Designing a minibinder against bacterial acylphosphatase

An exposed β-strand poses a mixed chemical problem. Its backbone offers hydrogen bonds to a partner strand, while its side chains, here leucines and valines beside glutamates, present greasy and charged surfaces close together. The target is bacterial acylphosphatase, and the binder has 92 residues.

Target sequence: MQGAVLIEARRIRVTGRVQGVGFRYFSCEQARRQGLLGWVQNEPDGAVTGWLQGNTEAVQRMLLWLEQGPDAARVLLLEVETCELDPGLQGFDIRR

Starting binder: DLLLLSDEELLERLLNDAPASVSREAFAALIERAGGARIDSPFEIVPNGVSFSSGWEIFIPPSARAAFQRNPAFFLSVFRDIRERELRRRRQ

This is the structural model for those sequences.
């Protein structure tokens, strides 16, 4: 029995009350638990953007988590875009 | 038709389906109102959102419903941005 593990990359954008509420910290913690590569970053307009790369099941679990975020966050919208893999990623980091 | 509804009425229809769904007709109307043109790209309704054939997906968490209903202008600005990005993607 041999299952293929699909690897994918997704760019995300989270809109809402998502800065100053621990969103990047808890997102990074969650992504590392899922074995994902990538990053999360605050944007000047108040959004959080990021990159999720890893097996499809882990990416899916992370996307479900991002719809809610940590308790202090209020997510209004989650945008997701399929991207080509970034072979240079080595871990999951908070950017800015 | 749906374009005659207020912003609040359209938002209610968009988010008034069973949990984990979004009204296709209300979504299309909101995008048309926000961007002034209909969406040409195929899309499907998925739990809490829509999925474009291009691989772009948009999710509106159920917990966001009340916030959007209290601020329809903000919601329309978000859909305007969505429409603009989809138009740019189609032309590339």
């Amino acid at each position: 029995m041999q299952g293929a593990v699909l690897i994918e990359a997704r760019r995300i954008r989270v809109t809402g009350r998502v800065q100053g509420v621990g969103f990047r910290y808890f997102s990074c913690e969650q992504a590392r638990r899922q074995g994902l590569l990538g990053w999360v970053q605050n944007e000047p307009d108040g959004a959080v953007t990021g990159w999720l790369q890893g097996n499809t099941e882990a990416v899916q679990r992370m996307l479900l988590w991002l719809e809610q975020g940590p308790d202090a966050a209020r997510v209004l919208l989650l945008e997701v875009e399929t991207c080509e893999l970034d072979p240079g990623l080595q871990g999951f980091d908070i950017r800015r | 038709d749906l374009l005659l509804l207020s912003d609040e009425e359209l938002l209610e229809r968009l988010l008034n389906d069973a949990p984990a769904s979004v009204s296709r007709e209300a979504f299309a109307a909101l995008i048309e109102r926000a961007g002034g043109a209909r969406i040409d790209s195929p899309f499907e309704i998925v739990p809490n959102g829509v999925s474009f054939s291009s691989g772009w997906e948009i999710f509106i968490p159920p917990s966001a419903r009340a916030a959007f209903q209290r601020n329809p202008a903000f919601f329309l600005s978000v859909f305007r941005d969505i429409r603009e990005r989809e138009l740019r993607r189609r032309r590339q």

All structures and binding effects here are computed rather than measured, so they may be mistaken.

The binder's third strand, including Gly55 through Phe59, pairs with the target's backbone at Thr82, Val80 and Leu78. Its third and fourth helices cover target Leu76 and Leu77, and its Arg85 and Arg89 meet target Glu79 and Glu81. This is the first working design, the one each variant is built from and compared with until a better one replaces it.

Variant 1. E57Q/P61W/A64I is predicted to lower affinity. Neutral Gln57, on the pairing strand, gives up the salt bridge to target Arg10. Bulky Trp61 in the following loop loses proline's packing on target Glu67 and Val75, and Ile64 in the third helix leaves target Leu76. Gly55 also releases target Thr82, and new contacts elsewhere apparently fail to compensate.

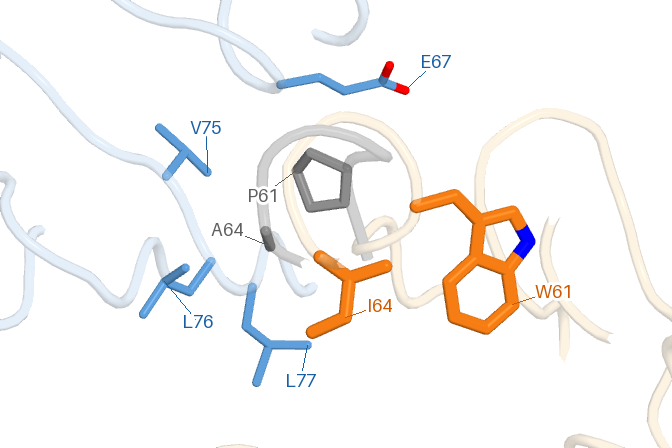
P61W and A64I near target Glu67, Val75, Leu76 and Leu77, with old side chains gray, new ones orange and target residues blue. Dashes in these pictures mark polar contacts in a single prediction; a bond that most other predictions lack is treated as absent in the text.

Variant 2. The S23A/W56F/E57T variant gains predicted affinity. On the pairing strand, Phe56 packs on target Glu79, where tryptophan lay on Glu81. Thr57 keeps the backbone bond to target Val80 but loses the Arg10 salt bridge, and position 23 in the second helix has no steady target contact. Phenylalanine may fit better and threonine favors strands, but neither is tested alone. All three mutations enter the working design.

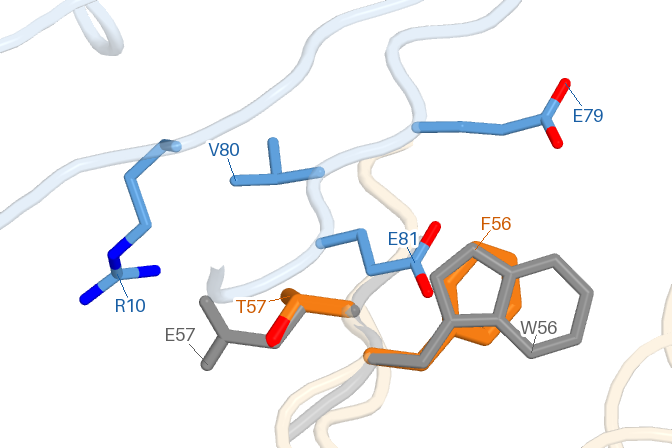
E57T and W56F beside target Arg10, Glu79, Val80 and Glu81.

Variant 3. F56N/I58G/A64Y makes for a much worse binder in the model, with no reliable bound structure. Asn56 removes the ring lying on target Glu79, Gly58 probably loosens the pairing strand, and tyrosine may crowd the spot where alanine meets target Leu76.

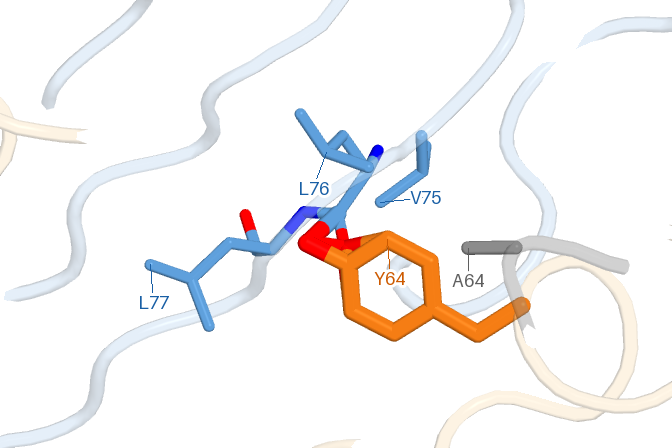
A64Y near target Val75, Leu76 and Leu77.

Variant 4. F59V/P61V lowers computed affinity. The binder's Phe59 spans target Glu67, Leu78 and Val80, whereas the shorter valine misses Val80. Val61 adds packing and a backbone bond to target Leu76, but loop residue Asn48 loses its hydrogen bond to target Glu67. The added contacts seem not to repay the losses.

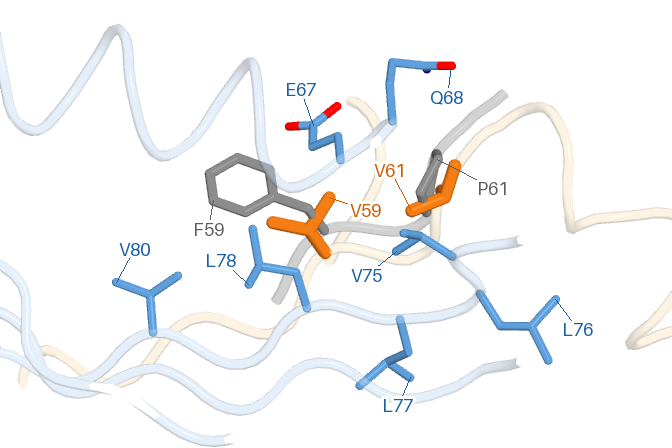
F59V and P61V with target Glu67, Gln68 and the Val75 to Val80 region.

Variant 5. With F56H/F59M/F68Q, the binder loses much of its predicted affinity. His56 hydrogen-bonds to target Glu79, and Gln68 in the third helix to the target's Leu76 backbone. Met59, however, keeps only Leu78 of the ring's partners, and Asn48 lets go of target Glu67. New polar bonds must displace water, so they may be poor payment for lost packing.

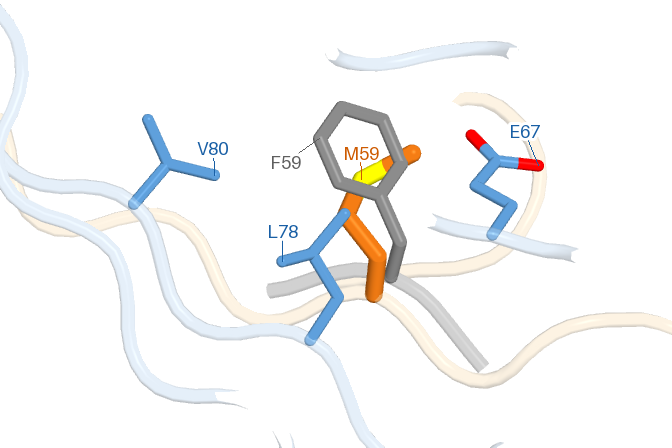
F59M facing target Glu67, Leu78 and Val80.

Variant 6. P61E/S63A/A67L yields a far weaker predicted binder that has no dependable docked position. Glu61 puts a negative charge where proline rests on target Glu67, so repulsion is plausible. Binder positions 63 and 67, in the third helix, only graze the target beforehand, and their share is unclear.

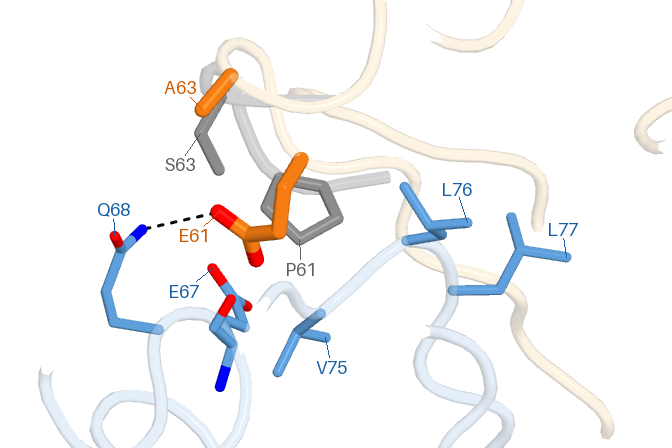
P61E and S63A near target Glu67, Gln68, Val75, Leu76 and Leu77.

Variant 7. G55T/T57H/V78W sharply lowers predicted affinity, and the complex cannot be modelled with confidence. Gly55 hydrogen-bonds to target Thr82, an approach that branched threonine could hinder. His57 alters the strand opposite target Val80, while Trp78 brings a large ring to the fourth helix beside target Leu77. Any of them could upset the fit.

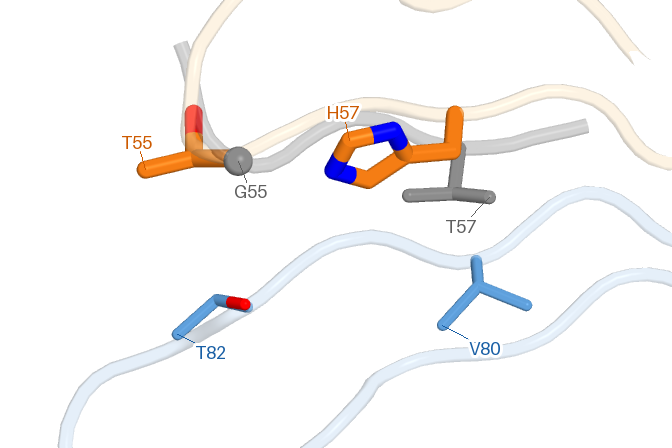
G55T and T57H opposite target Val80 and Thr82.

Variant 8. The F59R/R85Y variant suffers a large loss of computed affinity, leaving its placement uncertain. Arg59 might seem a partner for target Glu67, but it also brings charge to the nonpolar Leu78 and Val80. Tyr85, in the fourth helix, cannot form arginine's salt bridge to target Glu79.

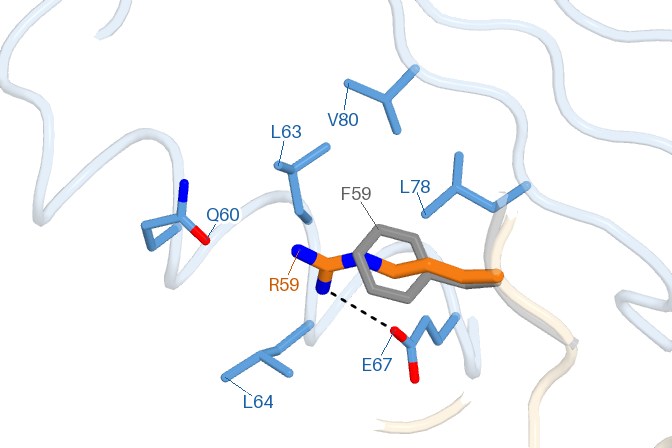
F59R among target Gln60, Leu63, Leu64, Glu67, Leu78 and Val80.

Variant 9. Against the target, T57V/F59L/S63D makes for a much poorer predicted binder. Val57 and Leu59 keep their backbone bonds, but leucine falls short of target Val80, and Gly55 detaches from target Thr82. Asp63 only brushes target Gln68. Hydrophobic character alone seems insufficient at position 59.

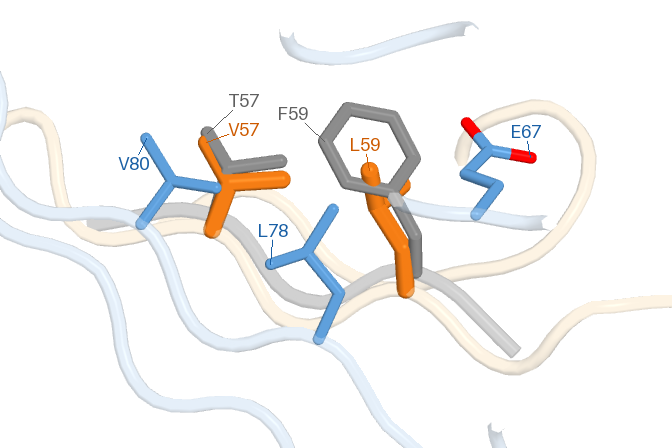
F59L and T57V beside target Glu67, Leu78 and Val80.

Variant 10. V50I/F59P/A64L cuts predicted affinity steeply, and no convincing complex emerges. Proline lacks an amide hydrogen, so at position 59 it probably disrupts backbone pairing with target Leu78 as well as removing the ring. Leu64 adds bulk beside target Leu76, while position 50, on the second strand, has no steady target contact to lose.

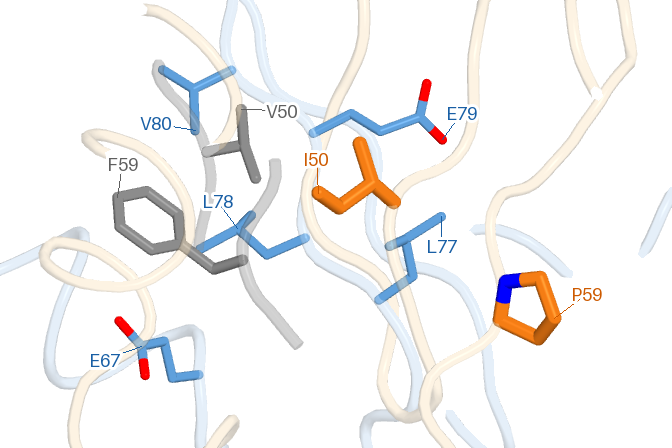
F59P and V50I laid onto the working design's pose, near target Glu67 and Leu77 through Val80.

Variant 11. The N48D/F56L/F59P variant also loses heavily in the prediction, with no trustworthy binding arrangement. Besides the same proline, it removes the ring over target Glu79 and turns the binder's hydrogen-bond donor to target Glu67 into an acid that would likely repel it.

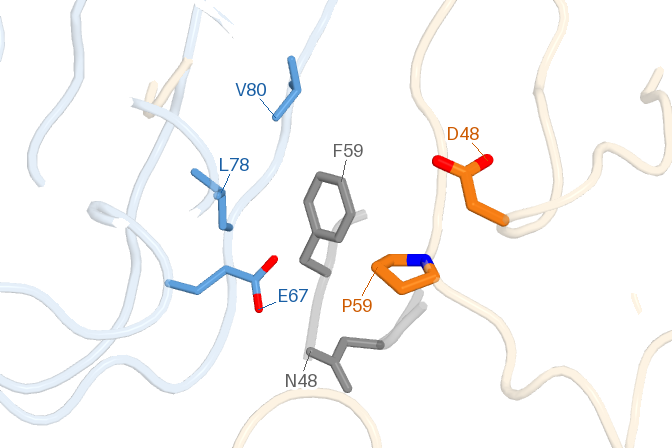
F59P and N48D laid onto the working design's pose, near target Glu67, Leu78 and Val80.

Variant 12. I58K/F59W gives a far worse modelled binder whose position on the target is unresolved. Lys58 introduces charge near target Leu77. Tryptophan keeps position 59 aromatic but may be too large for the space over target Leu78 and Val80.

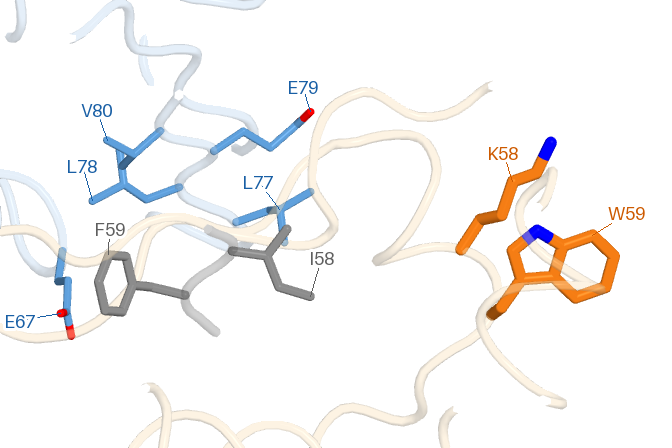
F59W and I58K laid onto the working design's pose, near target Glu67 and Leu77 through Val80.

Variant 13. G55S/F56I/R89K greatly lowers predicted affinity. Ser55 retains backbone pairing with target Thr82 but loses glycine's additional hydrogen bond there. Ile56 shifts from target Glu79 to Glu81, and Lys89 in the fourth helix keeps the Glu81 salt bridge without arginine's packing. Asn48 also loses target Glu67, so small losses may be accumulating.

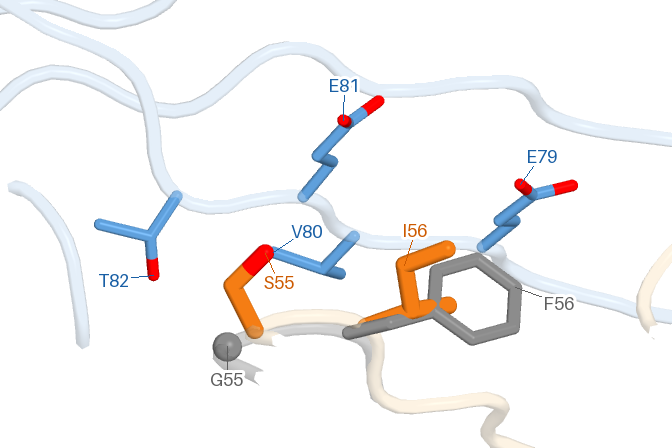
G55S and F56I along target Glu79, Val80, Glu81 and Thr82.

Variant 14. With T57E/I58V, the binder gains computed affinity. Glu57 restores the salt bridge to target Arg10, and the smaller Val58 packs on target Leu77, which isoleucine only skimmed. Binder Val78 joins it there, while Phe56 and Arg85 reach target Glu81. Charge pairing and closer seating may both contribute. This becomes the working design.

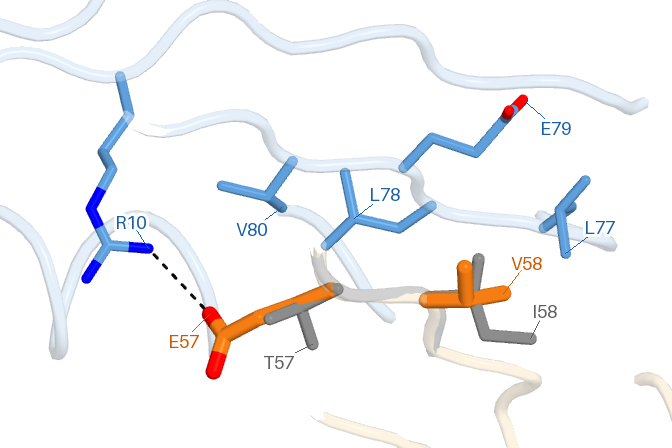
T57E and I58V with target Arg10 and Leu77 through Val80.

Variant 15. V58I/P61A makes for a much worse predicted binder. Ile58 again makes only glancing contact with target Leu77. Ala61 gains a backbone bond to target Leu76 but leaves Glu67, and Phe56 and Arg85 lose their hold on target Glu81. Since Glu57 is still present, its charge is evidently not enough to offset these mutations.

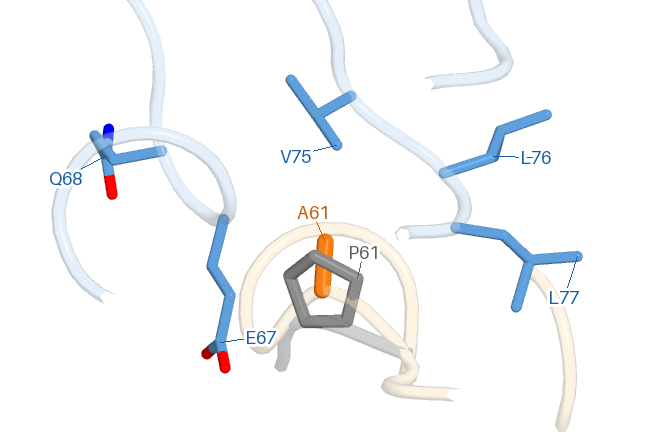
P61A near target Glu67, Gln68, Val75, Leu76 and Leu77.

Variant 16. A66E/F75Y/L76R raises predicted affinity. These binder positions, in the third and fourth helices, have no steady target contact before or after, and Arg89 even loses its salt bridge to target Glu81. The contacts do not explain the gain, though more polar residues might suit the binder's own surface. All three mutations join the working design.

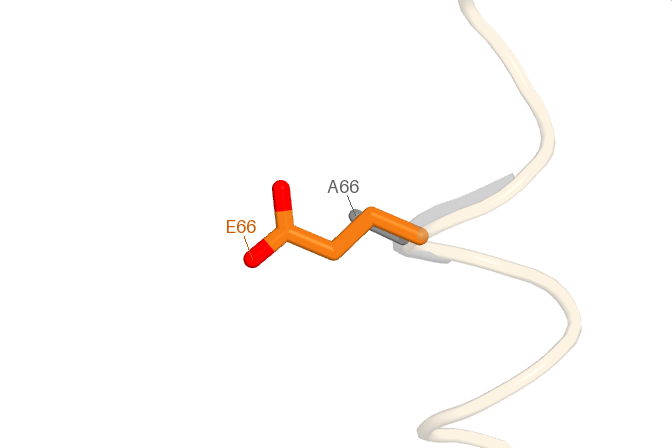
A66E, with no target residue close enough to be drawn.

Variant 17. The F56L/F74V/R89N variant loses predicted affinity. Leu56 covers target Glu81 but no longer Glu79, and Val74 in the fourth helix hardly reaches target Leu76. Asn89 lacks arginine's hydrogen bond to the target's Thr82 backbone. Gly55 and Val58 lose their contacts too, suggesting that the shorter side chains loosen the wider interface.

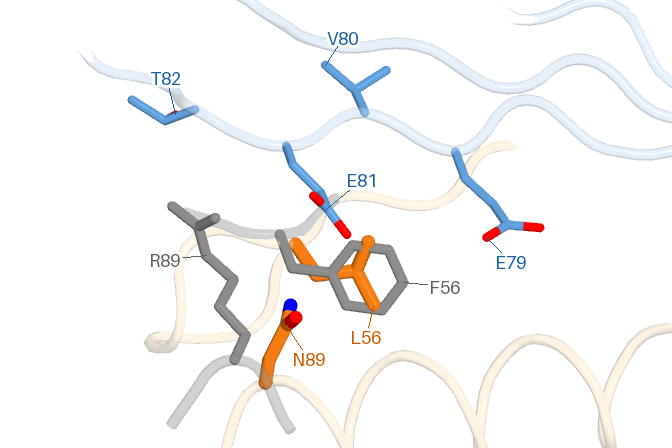
F56L and R89N beside target Glu79, Val80, Glu81 and Thr82.

The best design overall is variant 16, which has a confidently modelled interface and is predicted to bind far better than the start. It carries S23A/W56F/I58V/A66E/F75Y/L76R, with position 57 back at glutamate.

Final binder: DLLLLSDEELLERLLNDAPASVAREAFAALIERAGGARIDSPFEIVPNGVSFSSGFEVFIPPSAREAFQRNPAFYRSVFRDIRERELRRRRQ

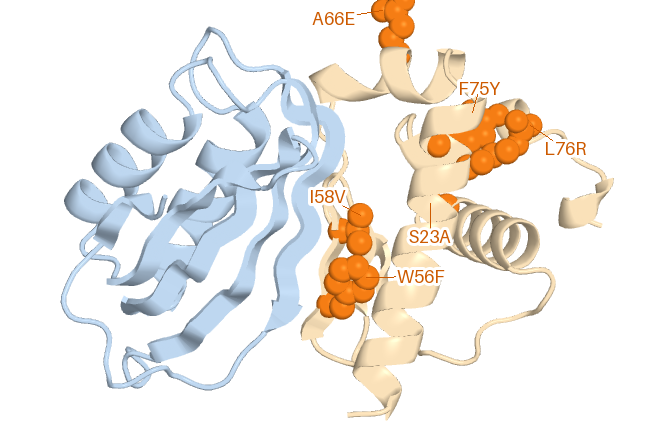
The final complex, with the target pale blue, the binder pale orange and side chains that differ from the start as orange spheres.

Because mutations always come in groups here, preferences at single positions are inferences. The predictions favor an intact binder strand paired with target Leu78, Val80 and Thr82. Along it they favor glycine at 55, phenylalanine at 56 over target Glu79 and Glu81, and compact valine at 58 against target Leu77. Glutamate at 57 pairs with target Arg10, although threonine is tolerated. Phenylalanine at 59 spans target Glu67, Leu78 and Val80, and every variant replacing it fares worse.

Around that strand, the predictions favor Asn48 and Pro61 beside target Glu67, small Ala64 with aromatic Phe68 and Phe74 on target Leu76, and Val78 on target Leu77. Arg85 serves the target's Glu79 and Glu81, despite lying near its Arg13, and Arg89 reaches the Thr82 backbone. The predictions disfavor proline or added glycine within the pairing strand, extra bulk at 55 or 64, acids facing target Glu67, and trading aromatic packing for polar contacts.